The starting design was a 125-residue nanobody, modelled against a largely helical site on a phage protein, of which the sequence below may represent just one domain.

Target: MHQINMPMPDHYFPDDAKWIQEQLTKLSPSMRQKALVKYSEVYQTEWEREQVPYRKDNKARHEANVRLREFIKRYQRAMQGYTAKPLSI

Starting nanobody: QVQLVESGGGSVQAGGSLRLSCAASGRTSRIDLMAWFRQAPGKERENVAVILTDDGSTYYAESVKGRFTISRDNAKNTVYLQMNSLKPEDTAVYYCAAWVLGLAFLPHPEEDQYWGQGTQVTVSS

Computed backbone of the complex, before any changes:
Amino acid sequence: MHQINMPMPDHYFPDDAKWIQEQLTKLSPSMRQKALVKYSEVYQTEWEREQVPYRKDNKARHEANVRLREFIKRYQRAMQGYTAKPLSI
Amino acid sequence: QVQLVESGGGSVQAGGSLRLSCAASGRTSRIDLMAWFRQAPGKERENVAVILTDDGSTYYAESVKGRFTISRDNAKNTVYLQMNSLKPEDTAVYYCAAWVLGLAFLPHPEEDQYWGQGTQVTVSS
Repeated sequence: MHQINMPMPDHYFPDDAKWIQEQLTKLSPSMRQKALVKYSEVYQTEWEREQVPYRKDNKARHEANVRLREFIKRYQRAMQGYTAKPLSI
Repeated sequence: QVQLVESGGGSVQAGGSLRLSCAASGRTSRIDLMAWFRQAPGKERENVAVILTDDGSTYYAESVKGRFTISRDNAKNTVYLQMNSLKPEDTAVYYCAAWVLGLAFLPHPEEDQYWGQGTQVTVSS
């Protein structure tokens, strides 16, 4: 059985996989693709910018996760309660 | 960064049709979704229709489903609201809105939404 519910970013910290999937389920399919690309860009950029090797992953995952959470918040505000299924959101 | 100008409002008898337009200018390539909202006198502003710019997916309020159609002309950065079978309860100021959701991925995001000035739609019985 296929365990992946949806595509993952090209760059992410593996321990965050479940949390990232949970966030992505809150988005429409087209917005998921946009979030995947942007998440990955932030992760890689912040990973490369951190000069201390053992800090790279924590810096990258922190920055990418914070921005994904903000993206979800703004998406939900833009949709203003219009979800695909109001019964069991 | 983005400016929105609505047009096409006016007066029409019940059962009639109107087509609203919203022209976007500025940094329009960053727009992730566009929407129409409306506000009737004494009521809160409500979402009427949304279109996603990536795949053209559309969403509608139940009160307008089957009567209104949102569409987008990507070449002109213009969004339309075709309003058919108009009813007196559709009377409102209609607003165009756009969201630049990708700004959430910047270090210090500030503006994420833009609004037009509104266009009046009046439906008489």

Residues are numbered sequentially along each chain, not by an antibody scheme. All structures and effects on binding were computed, not measured.

The nanobody made most of its contacts through CDR3, whose Leu101, Ala104 and Phe105 lay against the target's helices, while its Asp112 formed a salt bridge with target Arg74. In CDR1, Asp32 paired with target Lys34, and CDR2 rested near target Ser30 and Met79. Each mutant carried one substitution in the running best, initially this design.

## Pro109Ala

The first mutant put alanine in place of CDR3's Pro109, which only grazed target Arg74. When binding was assessed in the model, it bound about as strongly as the running best. Ala109 had no lasting target contact, although the nanobody's Asn47 gained a hydrogen bond to the backbone of target Ala78. The proline ring seemed dispensable, but the starting design stayed in place.

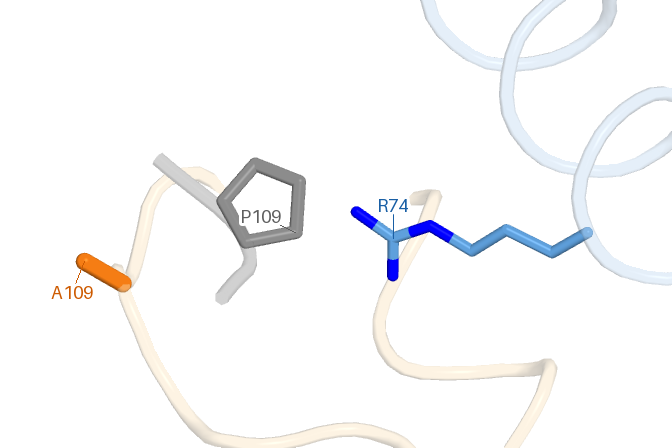
Pro109Ala beside target Arg74, with the old side chain gray, the new one orange and target residues blue, as in all the close-ups. Each close-up shows one of several predicted models, with close polar atoms joined by dashes; some don't hold up in repeat predictions, and the text doesn't count them.

## Leu52Glu

In CDR2, Leu52 brushed target Ser28 and Ser30 and was changed to glutamate. The mutant was expected to show stronger binding than the running best. Glu52 hydrogen-bonded to both serines; elsewhere, the nanobody's Tyr59 gained contact with target Tyr82 and its Leu33 left target Ala78. A carboxylate can accept hydrogen bonds that leucine cannot, which probably suited this polar patch. The substitution was carried forward.

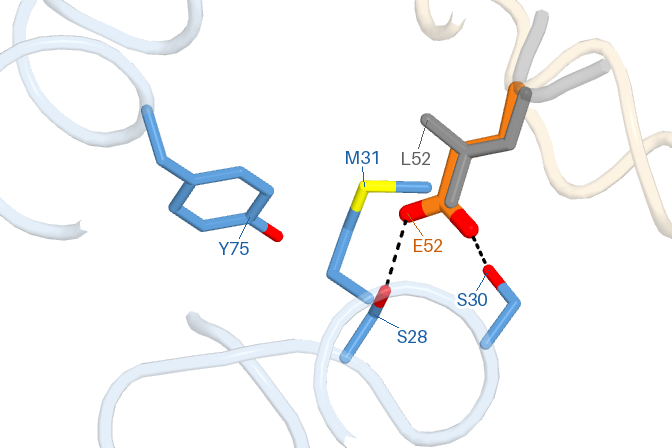
Leu52Glu with target Ser28, Ser30, Met31 and Tyr75.

## Pro109Phe

Pro109, at the fringe of target Arg74, was next replaced by phenylalanine. This mutant was predicted to be little different from the running best in binding. The aromatic ring also just skimmed the arginine, and the nanobody's Pro107 lost its packing against target Arg67. With small and large replacements both neutral, position 109 appeared peripheral, and proline was retained.

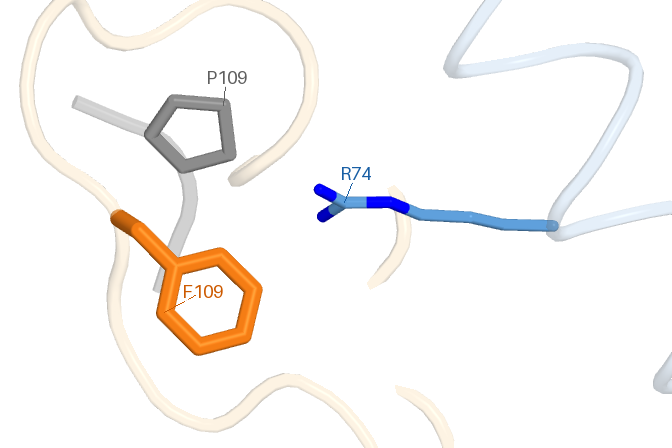
Pro109Phe beside target Arg74.

## Asp32Tyr

Tyrosine replaced CDR1's Asp32, which lay against target Met31 and Lys34 and formed a salt bridge with the lysine. Predicted binding dropped sharply. Tyr32 met target Met31, Phe71 and Tyr75, but the bridge was gone, the nanobody shifted, and its Leu101 lost target Arg74. The new aromatic contacts apparently could not repay the lost charge pair and disturbed seating. Aspartate was kept.

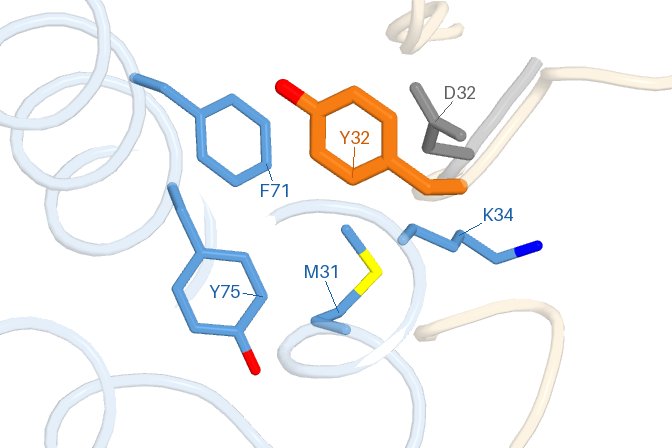
Asp32Tyr with target Met31, Lys34, Phe71 and Tyr75.

## Leu101Val

Leu101 of CDR3, nestled against target Phe71, Arg74 and Tyr75, was shortened to valine. The model flagged this mutant as probably looser than the running best. Val101 still touched both aromatic residues but no longer the arginine. Valine is similarly hydrophobic, so the likely shortcoming was reach, and leucine stayed.

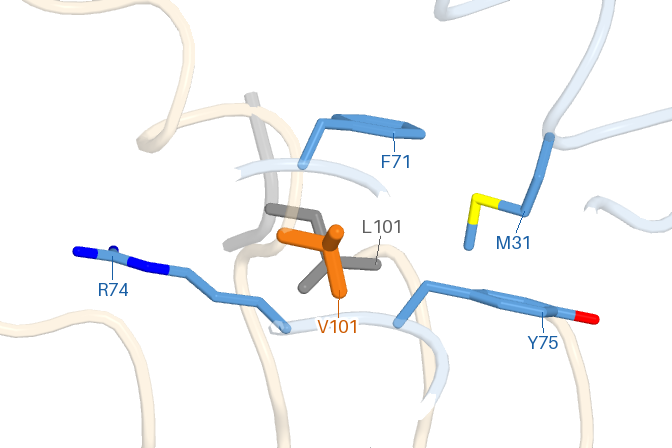
Leu101Val with target Met31, Phe71, Arg74 and Tyr75.

## Asp112Pro

Asp112 in CDR3 leaned on target Arg74 and formed a salt bridge with it; this mutant had proline there. As modelled, it bound less strongly than the running best. Pro112 made no stable target contact, and the pose moved, taking the nanobody's Ala104 away from target Glu70. Proline both removes the charge and restricts the backbone, and either effect could have been responsible. The substitution was discarded.

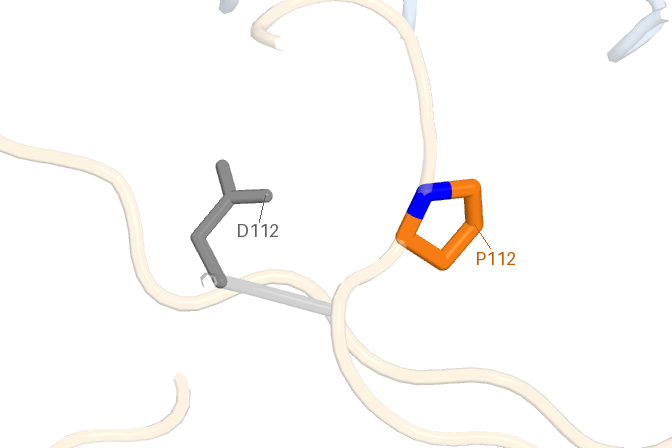
Asp112Pro, with the old binder overlaid on the new pose and no target residue near enough to draw.

## Phe105Leu

CDR3's Phe105 sat between helices, among target Ala35, Lys38, Tyr39, Val42, Arg67, Leu68 and Phe71, with its backbone hydrogen-bonded to Arg67. It was exchanged for leucine. Weaker binding than the running best was expected of this mutant. Leu105 held no consistent contact with the target, and the nanobody settled differently. Hydrophobicity alone seemed insufficient for a pocket that had held a broad, flat ring, and phenylalanine remained.

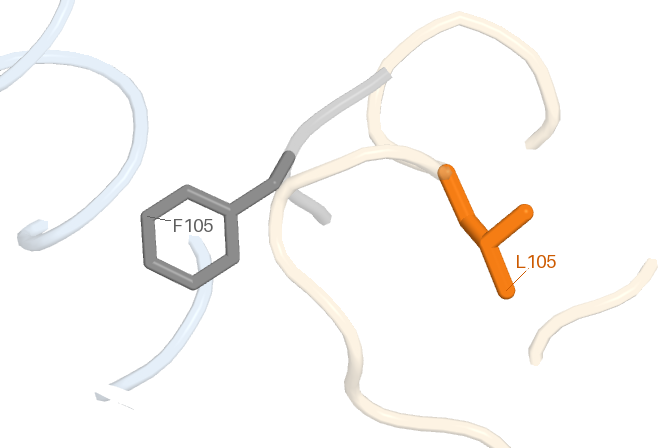
Phe105Leu, with the old binder overlaid on the new pose and no target residue within drawing range.

## Trp99Phe

Near the start of CDR3, Trp99 rested on target Ala78 and was replaced by phenylalanine. The mutant was a stronger predicted binder than the running best. Phe99 kept the same partner, while the nanobody's Tyr59 lost target Tyr82. These contacts did not explain the gain, though the smaller ring may have fitted more easily. This mutant, which also carried Glu52, became the running best.

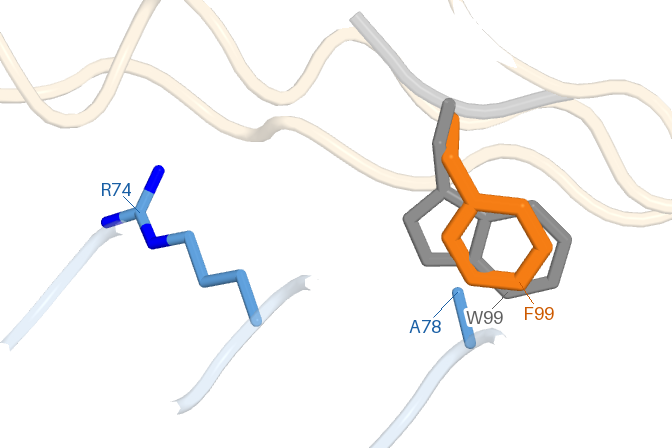
Trp99Phe with target Arg74 and Ala78.

## Val100Glu

Val100 of CDR3 had no persistent contact with the target and was changed to glutamate. Computed binding stayed roughly level. Glu100 found no partner either, and the nanobody's Ala104 slipped from target Arg74. The added charge presumably mattered little because it lay outside the interface. It was not adopted.

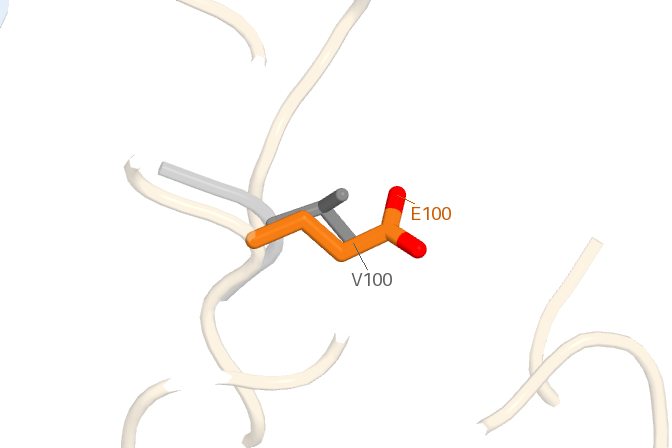
Val100Glu, with no target residue close enough to draw.

## Phe105Tyr

Tyrosine added a hydroxyl to the nanobody's Phe105, the ring enclosed by target residues including Tyr39, Val42, Leu68 and Phe71. The prediction marked this mutant as probably looser than the running best. Tyr105 merely brushed target Arg67, the pose shifted, and the nanobody's Asp32 lost its packing on target Met31 and Lys34. The pocket may have lacked room or a polar partner for the hydroxyl. Phenylalanine was kept.

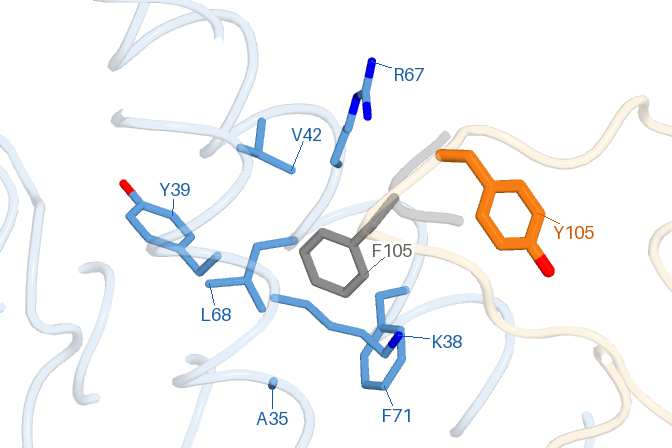
Phe105Tyr with target Ala35, Lys38, Tyr39, Val42, Arg67, Leu68 and Phe71.

## Asp55Thr

In CDR2, Asp55 made glancing contact with target Ser30 and was replaced by threonine. The modelled mutant bound about as strongly as the running best. Thr55 settled against the serine in a shifted pose, where the nanobody's Tyr59 hydrogen-bonded to target Ser28 but its Asp32 no longer lay on target Met31 and Lys34. Gains and losses may have cancelled, and the running best was unchanged.

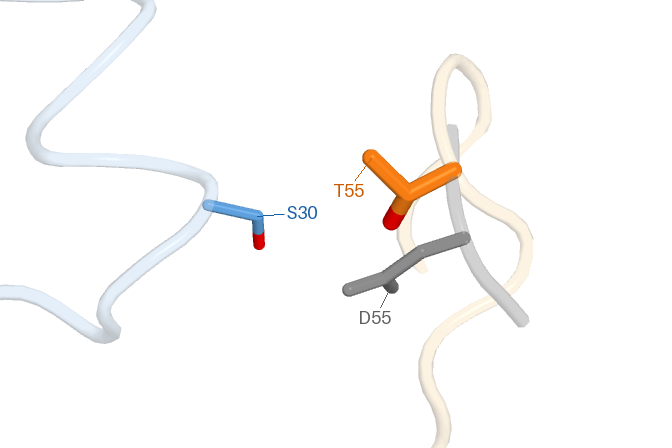
Asp55Thr beside target Ser30.

## Phe105Val

Valine was substituted for the nanobody's Phe105, occupant of the pocket between the target's helices. The mutant was expected to bind more weakly than the running best. Val105 only grazed target Arg67, and in the altered pose the nanobody's Ala104 lost target Glu70 and Phe71. Since leucine, tyrosine and valine all lost the pocket, it seemed to select for both phenylalanine's shape and its nonpolar tip. Phe105 stayed.

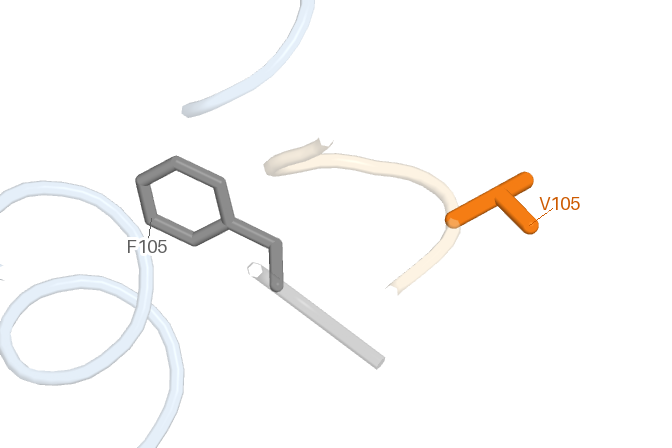
Phe105Val, with the old binder overlaid on the new pose and no target residue near enough to appear.

## Leu101Tyr

The nanobody's Leu101, in contact with target Phe71, Arg74 and Tyr75, was changed to tyrosine. This mutant was a much weaker predicted binder than the running best. Tyr101 kept all those partners and added target Met31, so the contacts alone did not account for the loss. A rigid ring may have fitted poorly where leucine could adjust. The substitution was dropped.

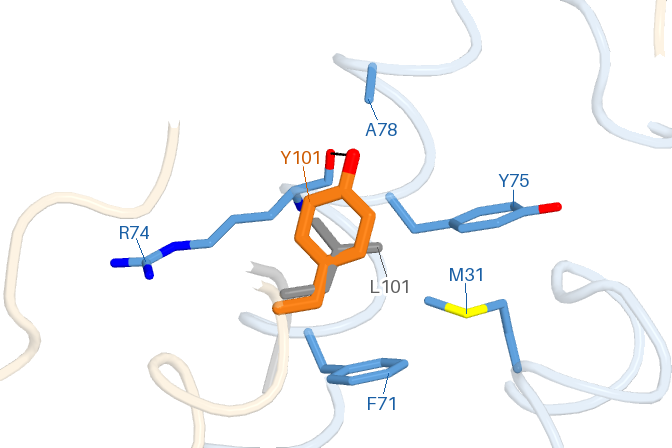
Leu101Tyr with target Met31, Phe71, Arg74, Tyr75 and Ala78.

## Gly102Ser

Gly102 in CDR3, lightly touching target Phe71, was given a serine side chain. Predicted binding held about level. Ser102 skimmed target Lys38 as well as Phe71. There was apparently room for a small side chain but little for it to engage, and glycine was retained.

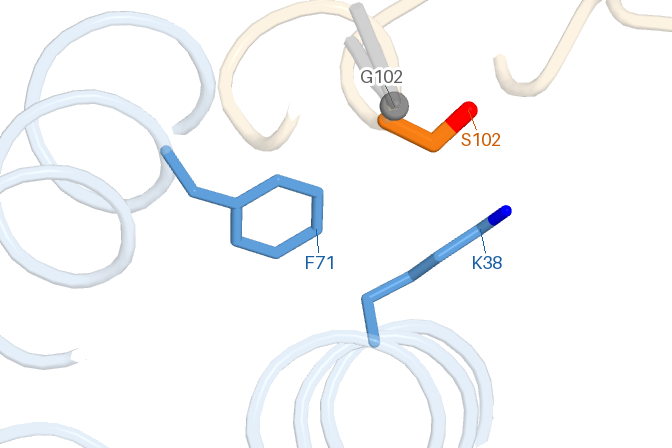
Gly102Ser with target Lys38 and Phe71.

## Leu101Trp

Tryptophan then took the place of the nanobody's Leu101 against target Phe71, Arg74 and Tyr75. The model flagged it as probably far looser than the running best. Trp101 additionally reached target Ala78, but the nanobody's Ala104 lost target Glu70 and Phe71, and its Asp32 lost target Met31. Together with valine and tyrosine, this suggested a site sized for leucine, where excess bulk cost more than short reach. Leucine remained.

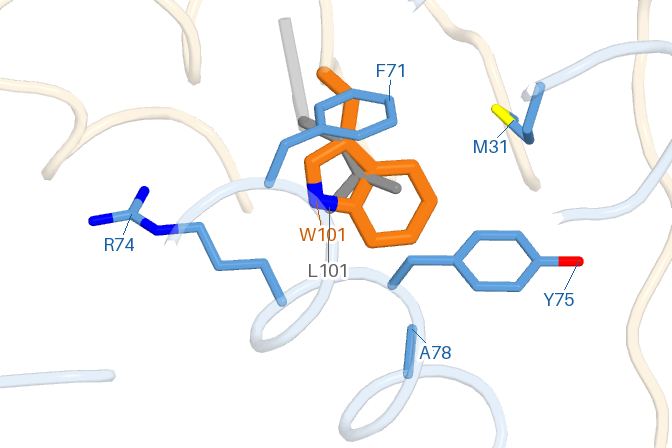
Leu101Trp with target Met31, Phe71, Arg74, Tyr75 and Ala78.

## Ala104Gly

Glycine removed the methyl group of CDR3's Ala104, which sat against target Glu70, Phe71 and Arg74. By computation, the mutant bound less strongly than the running best. Gly104 instead made only faint contact with target Lys38, Val42 and Arg67, and the neighbouring Phe105 lost target Ala35. Lost packing and a more flexible backbone could both have unsettled the loop. Alanine was kept.

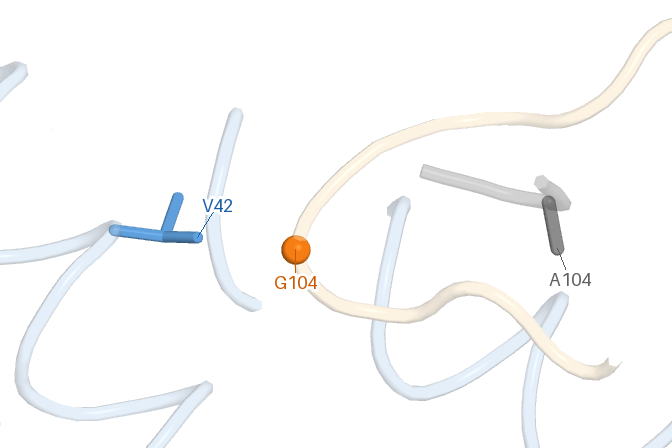
Ala104Gly near target Val42, with the old binder overlaid on the new pose.

## Pro107His

Pro107 of CDR3, by now only in light contact with target Arg67, was replaced by histidine. The mutant was expected to show binding on a par with the running best. His107 touched the arginine just as lightly, suggesting another tolerant position at the rim. The substitution was not carried forward.

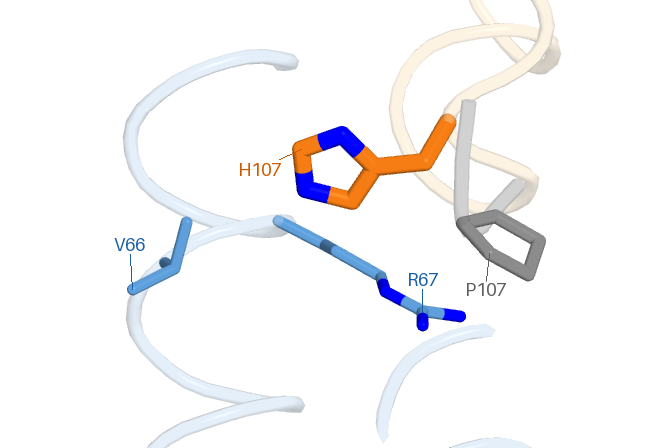
Pro107His with target Val66 and Arg67.

## Gln113Trp

Late in CDR3, Gln113 had no regular target partner and was changed to tryptophan. The mutant was predicted to be a far weaker binder than the running best. Trp113 lay on target Ala78 and Thr83 and hydrogen-bonded to the backbone of target Tyr82. However, the nanobody lost Asp32's packing on target Lys34, Ala104's on target Arg74, and Asn47's hydrogen bond to the backbone of target Ala78. The bulky ring seemingly made its contacts at the expense of better ones, and glutamine stayed.

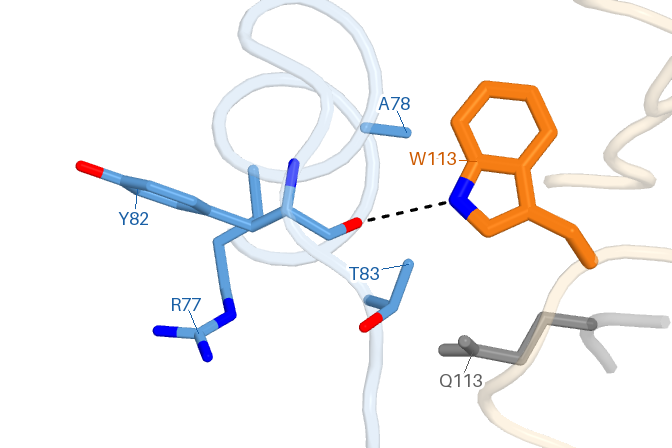
Gln113Trp with target Arg77, Ala78, Tyr82 and Thr83.

## Leu103Ser

In CDR3, Leu103 just reached target Arg74 and was replaced by serine. Predicted binding rose above that of the running best. Ser103 hydrogen-bonded to the arginine, so a small polar group probably suited this charged neighbour better than a loosely placed hydrocarbon. The substitution was kept.

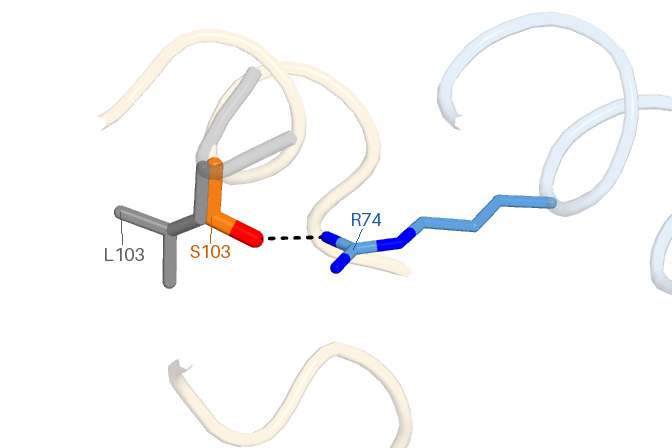
Leu103Ser beside target Arg74.

## The resulting design

The best design overall combined Leu52Glu, Trp99Phe and Leu103Ser. It was predicted to bind far better than the starting nanobody, with a confidently modelled interface.

Final nanobody: QVQLVESGGGSVQAGGSLRLSCAASGRTSRIDLMAWFRQAPGKERENVAVIETDDGSTYYAESVKGRFTISRDNAKNTVYLQMNSLKPEDTAVYYCAAFVLGSAFLPHPEEDQYWGQGTQVTVSS

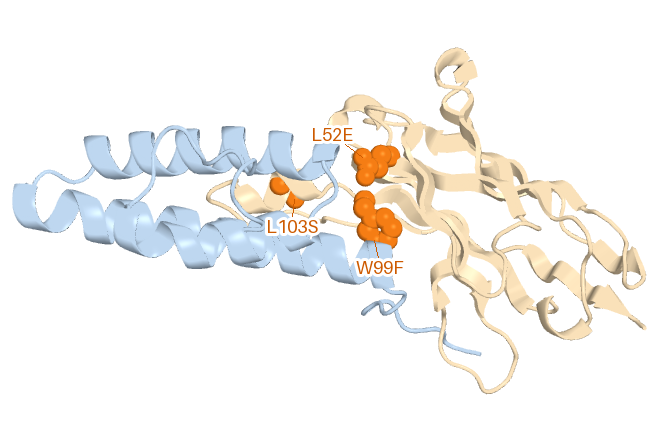
The whole final complex, with the target pale blue, the binder pale orange and side chains that differ from the start as orange spheres.

The predictions favored a closely fitted nonpolar core in the binder: phenylalanine at 105 in the pocket between helices, alanine at 104 beside it, and leucine at 101 against target Phe71, Arg74 and Tyr75. Over target Ala78, phenylalanine was preferred to tryptophan at binder position 99.

Around that core, they favored polar side chains with specific partners: Asp32 for target Lys34, Glu52 for target Ser28 and Ser30, and Ser103 and Asp112 for target Arg74. Binder positions 55, 100, 102, 107 and 109 tolerated the substitutions tried, without clear benefit. The predictions argued against giving up the salt bridges at 32 and 112, shrinking the core residues, adding a hydroxyl at 105, and placing large aromatics at 32, 101 or 113, even where those rings reached more of the target.